Mutations in a nanobody directed at a lipocalin-like protein

The target is a lipocalin-like domain-containing protein from Myxococcota, possibly a single domain of it.

Target sequence: MSRSVAMSASALLACSSGPHAVPPKPPNAELIVGEYERHPPEGETAIRFRADGSVRLAKNRAQLDAEPPLAAGSWKLDGGHLTLTYDQGICTERSGDHAGVYTVVISRIGIHFTRIEDSCERRSAINGQTWWRVNPGRPAR

Starting nanobody, numbered sequentially along the chain: QVQLQESGGGLVQAGGSLRLSCAASGSTVSDSTVTWYRQAPGKQREWVATMFKAGIPAYASSVEGRFTLSRDNAKNTVYLQMNSLKPEDTAVYYCNLHRGGVRYWGQGTQVTVSS

This is the structural model for those sequences.
């Protein structure tokens, strides 16, 4: 990474000025890949992001491969925005509910979603909740 | 009274292009989520693409890379540019506008892709 010039000309990134404006790791597709779950008392719901762009939601981690899922579809992380699109399960019944858009904070221990726009309440439930990474410290496949 | 008018459909050879328009009146497209659906004879209505209020598009996997959404706020219109058309894209295309929990539908425009 060529970070030596430090100052970004991007208007969206202008607030990150400084000679060493690199330390925060940006969220990227590689870091989101893996399995995450809620912990009691918030619940046990699990979500899996795969490198092929697929996403799967289940009642708990043990059910991530079971049929039917709570939801399945695709994800795309682009321009700092996560788009979640479900084509199976919840959020497929009403027009306009298929896709939602979020920003994310991703770390080695978990993921936190912030809603930009999502008309499906059941998918929106991911907003503002801690989702803990399954097997932290190891790359998910 | 919100009204949506789709246009731009027609007959085109496989590999060709069409641009569909969804012109709205009675509601502003930039304050709304605008979604394209399509329905082929004997099939269920299928989600195609969504333009979110923030101007972020989303696409069904079957059309991603071939179809592009855009929005012209001055004309209060959302466009669906359809490239590399295939016979399986043949359908009636419907525009849907969602604002404040209410959903509005247009009458649809026919797209026919010949092989």
């Amino acid at each position: 990474m060529s970070r030596s010039v430090a100052m970004s000309a991007s208007a969206l990134l202008a607030c990150s000025s400084g000679p060493h404006a690199v330390p925060p790791k940006p969220p990227n597709a590689e870091l989101i890949v893996g399995e995450y779950e809620r912990h009691p008392p918030e619940g046990e719901t699990a979500i899996r992001f795969r490198a092929d762009g697929s996403v799967r939601l289940a009642k708990n981690r043990a059910q991530l491969d079971a049929e039917p899922p709570l939801a399945a579809g695709s994800w795309k992380l682009d321009g700092g925005h996560l788009t979640l699109t479900y084509d199976q399960g919840i959020c497929t019944e009403r027009s306009g509910d298929h896709a939602g858009v979020y920003t994310v904070v991703i770390s080695r221990i978990g993921i936190h979603f912030t809603r930009i726009e999502d008309s499906c309440e059941r998918r929106s439930a991911i907003n503002g909740q801690t989702w803990w990474r399954v097997n932290p410290g190891r790359p998910a496949r | 009274q919100v009204q949506l008018q789709e246009s731009g459909g027609g007959l085109v050879q496989a590999g060709g292009s069409l641009r569909l328009s969804c012109a709205a009146s009675g509601s502003t497209v930039s304050d709304s989520t605008v979604t394209w659906y399509r329905q082929a004879p004997g099939k269920q209505r299928e989600w195609v693409a969504t333009m979110f209020k923030a101007g972020i598009p989303a696409y069904a996997s079957s059309v991603e890379g071939r179809f592009t959404l855009s929005r012209d706020n001055a004309k209060n219109t959302v466009y669906l540019q359809m490239n590399s058309l295939k016979p399986e894209d043949t359908a009636v295309y419907y525009c849907n506008l969602h604002r404040g929990g209410v959903r509005y539908w247009g009458q649809g425009t026919q797209v026919t892709v010949s092989s």

All structures and binding effects described here are model predictions, and experiments might show otherwise.

In trial 1, the binder mutations I56F and R103Y rank worse than the starting design. I56, in CDR2, rests against target H81 and V101, while R103, in CDR3, forms a salt bridge with target D97 and hydrogen bonds with S95. Tyrosine cannot supply that charge pairing, but the variant cannot be placed reliably on the target, so its contacts are unknown.

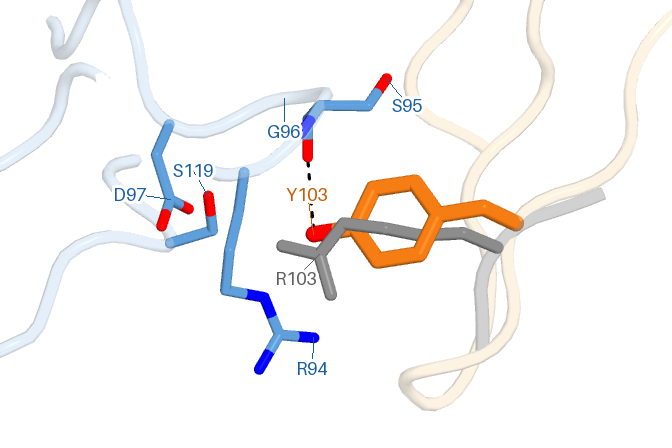
R103Y near target R94, S95, D97 and S119, with the old side chain in gray, the new one in orange and target residues in blue. Each close-up shows one of several predicted models, with close polar atoms joined by dashes; some don't hold up in repeat predictions, and the text doesn't count them.

Trial 2 combines F52W with I56N and is predicted to weaken binding greatly. The binder's F52, in CDR2, lies across target A99, G100, V101 and E117. No dependable binding geometry emerges. Tryptophan may be too large for this patch, and asparagine gives up the nonpolar surface of I56.

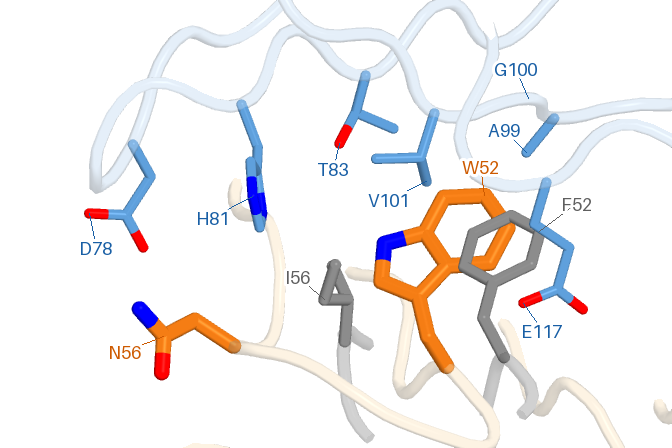
F52W and I56N with target H81, A99, G100, V101 and E117.

F52R and R103W, in trial 3, rank far worse, and the binder's position becomes uncertain. The pair puts a charge on the largely nonpolar patch under F52 and removes the charge facing target D97. Either mismatch could account for the loss.

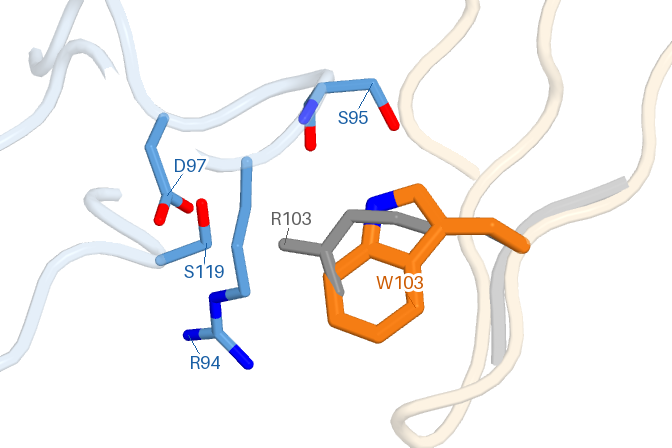
R103W near target R94, S95 and D97, with the variant laid onto the earlier design's pose.

Trial 4, with F52S and K53R, is predicted to be strongly deleterious. The binder's K53 lies against target E117 and hydrogen bonds to it through the backbone, which arginine could in principle also do. Serine cannot cover the surface that F52 does, making it the likelier cause, although no reliable complex is available to confirm this.

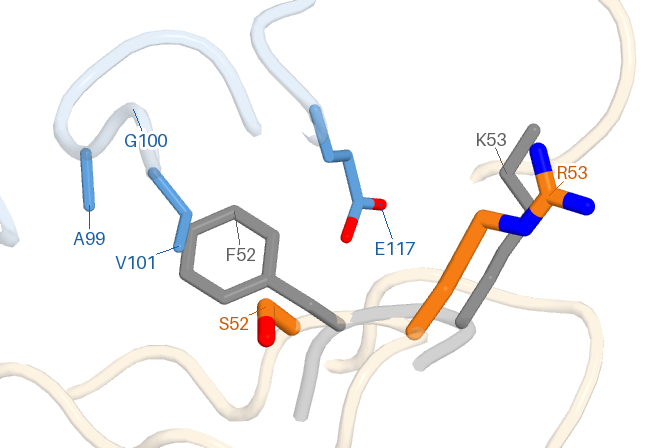
F52S and K53R with target A99, G100, V101 and E117.

Trial 5 introduces T33S and A54L, which together rank better. In CDR1, T33 hydrogen bonds to target E117, whereas serine only grazes it. In CDR2, A54 hardly reaches E117, whereas leucine settles against target H81 and I116. The added nonpolar contact plausibly outweighs both the lost hydrogen bond and a lost contact between binder W105 and target S95. Both mutations are carried forward.

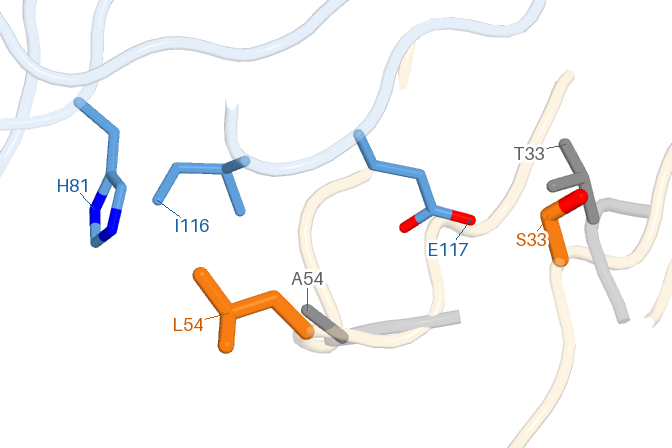
A54L and T33S with target H81, I116 and E117.

V34T and H98R, in trial 6, are predicted to strengthen binding. Binder position 34 has no steady contact with the target before or after. In CDR3, the binder's H98 only brushes target S119, while the longer arginine lies against it. That extra reach may explain the gain, though an indirect effect of V34T remains possible. This variant becomes the best design so far.

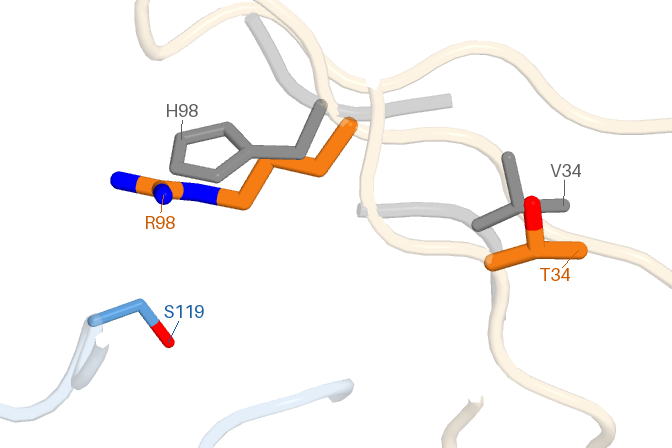
H98R and V34T, with target S119.

In trial 7, A58S and R98Y rank far worse than the best design so far. The binder's A58 sits at the edge of contact with target T83, T85 and A99. Serine adds a polar group there, and tyrosine replaces the flexible arginine at S119 with a rigid ring. The docking is too uncertain to show which matters.

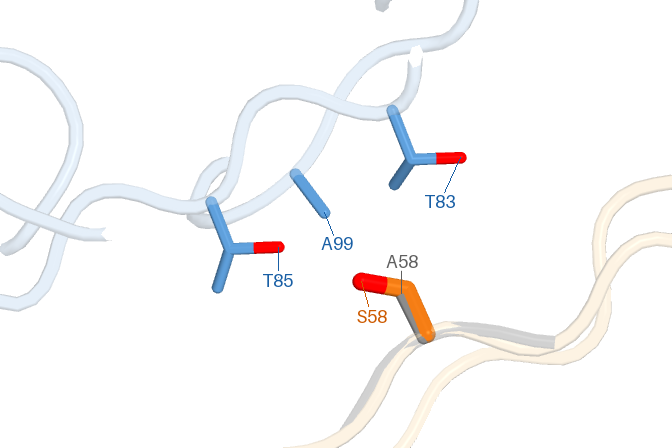
A58S near target T83, T85 and A99, with the variant laid onto the earlier design's pose.

Trial 8 pairs S33V with L54Q and is predicted to be very harmful. Valine makes fuller contact with target E117 than serine does, and glutamine lies against target I116 instead of H81, the leucine's partner in the best design so far. Binder K53 loses its backbone hydrogen bond to E117, and binder R98 loses its contact with S119. A nonpolar group beside the glutamate and a polar one beside the isoleucine may both be poor matches.

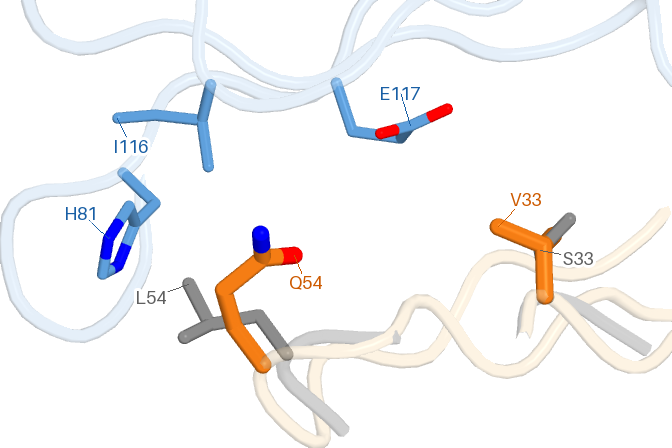
L54Q and S33V with target H81, I116 and E117.

A large predicted weakening of binding follows from F52Y and R98G in trial 9, which yields no trustworthy complex. Tyrosine adds a hydroxyl to the ring covering target A99 to V101, where it may lack room or a partner. Glycine removes the side chain that reaches S119 and may also loosen CDR3.

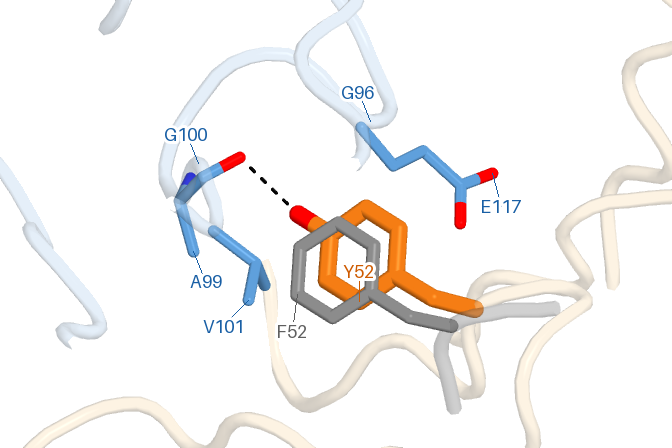
F52Y with target G96, A99, G100, V101 and E117.

Trial 10, with T35S and I56W, ranks far worse. Binder position 35 goes from no steady contact to a faint one with target G96. Tryptophan keeps the contacts of I56 with target H81 and V101, reaches D78 and hydrogen bonds to T83. Binder Y37 gains contact and a hydrogen bond with the target's H98, while binder L54 leaves H81 and forms a backbone hydrogen bond to E117. These mostly added contacts do not explain the result.

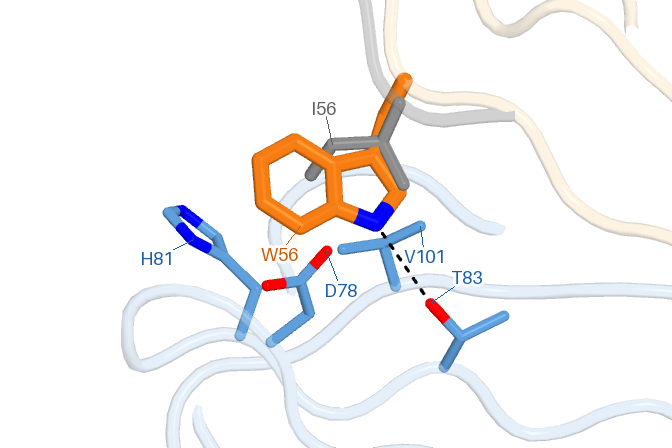
I56W with target D78, H81, T83 and V101.

S33F and I56Y, in trial 11, are predicted to be strongly deleterious, and the binder finds no well-defined position. Both introduce aromatic rings, one beside target E117 and the other against H81 and V101. Crowding is a plausible cause, since every variant with a ring at position 56 has so far fared worse.

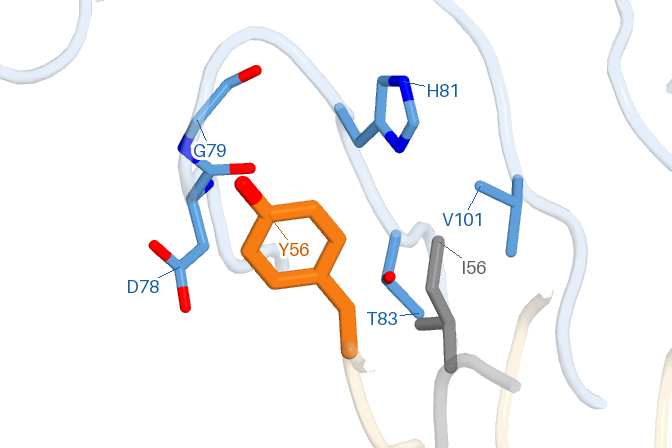
I56Y with target D78, H81, T83 and V101.

Trial 12 makes S33H and A58H, and ranks far worse. The original small side chains only skim the target, S33 at E117 and A58 at T83, T85 and A99. With no reliable geometry for the variant, it can only be inferred that one or both gaps are too tight for histidine.

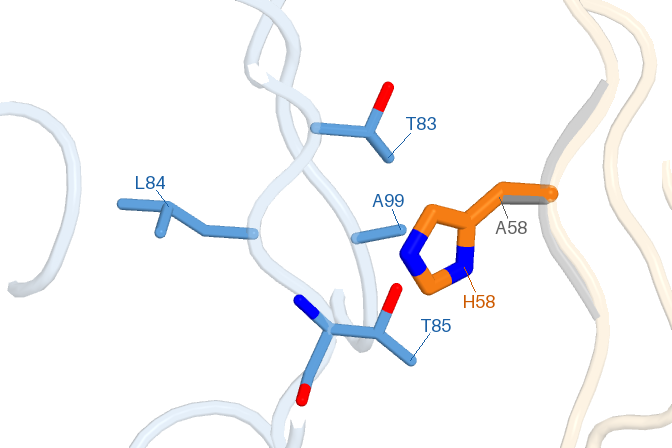
A58H near target T83, T85 and A99, with the variant laid onto the earlier design's pose.

In trial 13, T35N and F52Y are predicted to be very harmful, again leaving the binding mode unresolved. The binder's T35 has no steady target contact to lose. The recurrence of F52Y in a poor variant suggests that the patch around target G100 disfavors the hydroxyl, although asparagine could also disturb the nanobody itself.

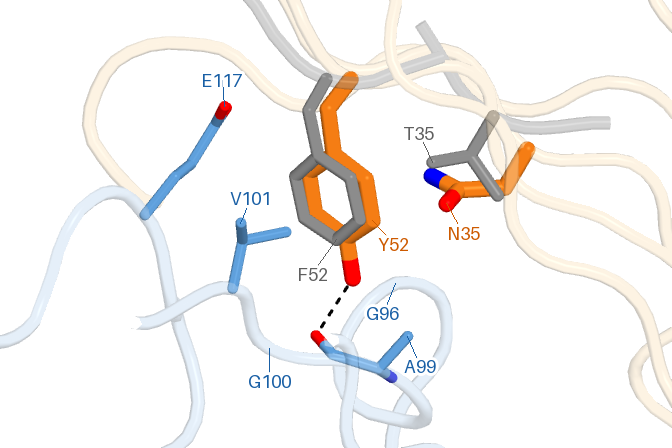
F52Y and T35N with target G96, A99, G100, V101 and E117.

L54Y and R103L, in trial 14, are predicted to weaken binding sharply. Tyrosine puts a broader, stiffer side chain where leucine meets target H81, and leucine at 103 cannot form the salt bridge with target D97. Either could be responsible, as the variant cannot be docked with confidence.

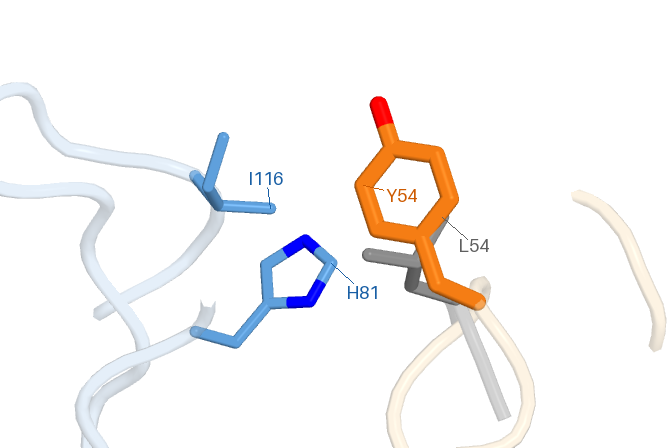
L54Y with target H81 and I116.

Trial 15 brings S33N and F52H, which rank far worse and give no credible placement. Histidine keeps a ring over target A99 to V101, but a smaller and more polar one, and asparagine adds bulk beside E117. A flat ring alone may therefore be insufficient at binder position 52.

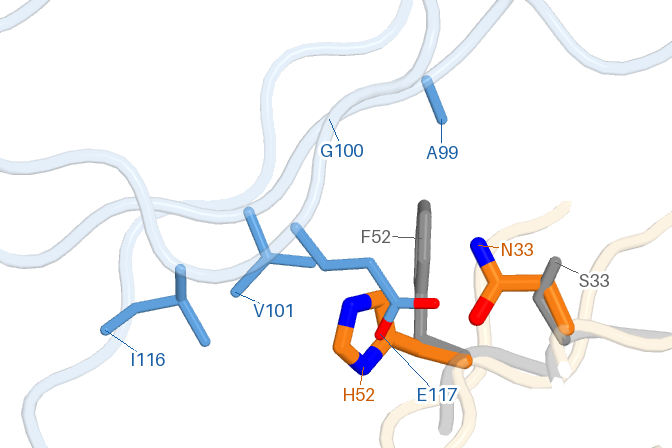
F52H and S33N near target A99, G100, V101 and E117, with the variant laid onto the earlier design's pose.

R98E and R103Y, in trial 16, are predicted to be highly deleterious. Neither new side chain holds a steady contact, so the binder loses both its contact with target S119 and its salt bridge with D97. CDR3 also becomes more negative, which probably suits a surface bearing D97 and E117 poorly.

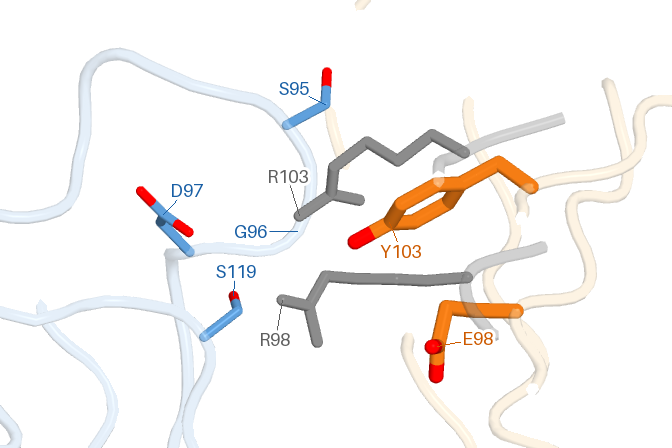
R103Y and R98E with target S95, G96, D97 and S119.

Trial 17, with S30A in CDR1 and P57K in CDR2, ranks better. Neither position contacts the target steadily before or after, so direct contacts do not explain the gain. Replacing proline might relax the backbone next to binder I56, or lysine might add a favorable charge at a distance. Both mutations are kept.

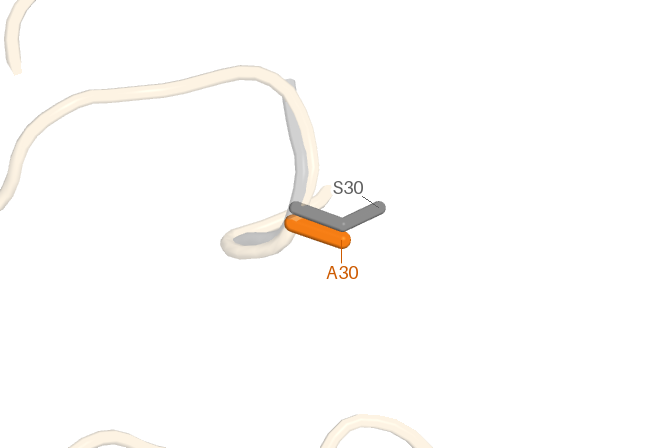
S30A, with no target residue close enough to be drawn.

The variant from trial 17 is the best design overall. It carries S30A, T33S, V34T, A54L, P57K and H98R, ranks far better than the start, and has a confidently predicted interface.

Final sequence: QVQLQESGGGLVQAGGSLRLSCAASGSTVADSSTTWYRQAPGKQREWVATMFKLGIKAYASSVEGRFTLSRDNAKNTVYLQMNSLKPEDTAVYYCNLRRGGVRYWGQGTQVTVSS

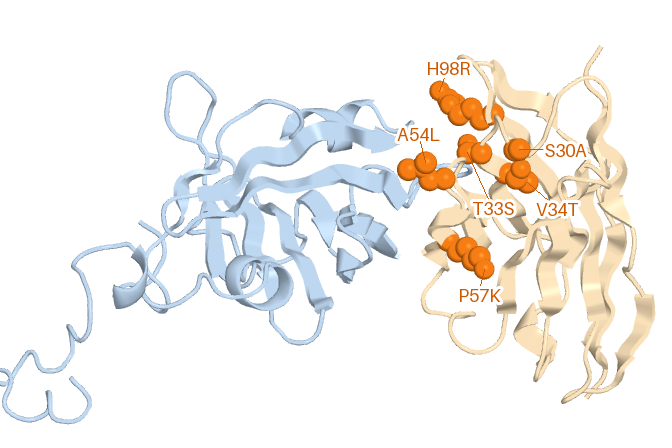
The whole final complex, with the target in pale blue, the binder in pale orange and side chains that differ from the start as orange spheres.

Against this target, the predictions favor a nonpolar center with polar contacts around it, although mutations come in pairs and preferences at single positions remain inferences. The center is binder F52 over target A99, G100, V101 and E117, flanked by I56 against H81 and V101 and by framework W47 against T85, H98 and A99. Phenylalanine at 52 and a branched aliphatic side chain at 56 are preferred to every alternative tried. Leucine is favored at 54, although its contact with target H81 is not a steady feature of the final complex.

Around this center, binder K53 lies against target E117 and hydrogen bonds to it through the backbone. Arginine is favored at both CDR3 positions, with R103 pairing with target D97 and R98 hydrogen bonding to S119. The framework holds the neighboring target loop: Y37 hydrogen bonds to the backbone of S95 and G96, R45 hydrogen bonds to S95, and W105 again rests against it.

The predictions also favor small side chains at binder positions 33 and 58, serine and alanine respectively, and retaining threonine at 35. They argue against replacing F52, placing aromatic rings at 33, 54, 56 or 58, putting polar amides at 54 or 56, and giving up either CDR3 arginine.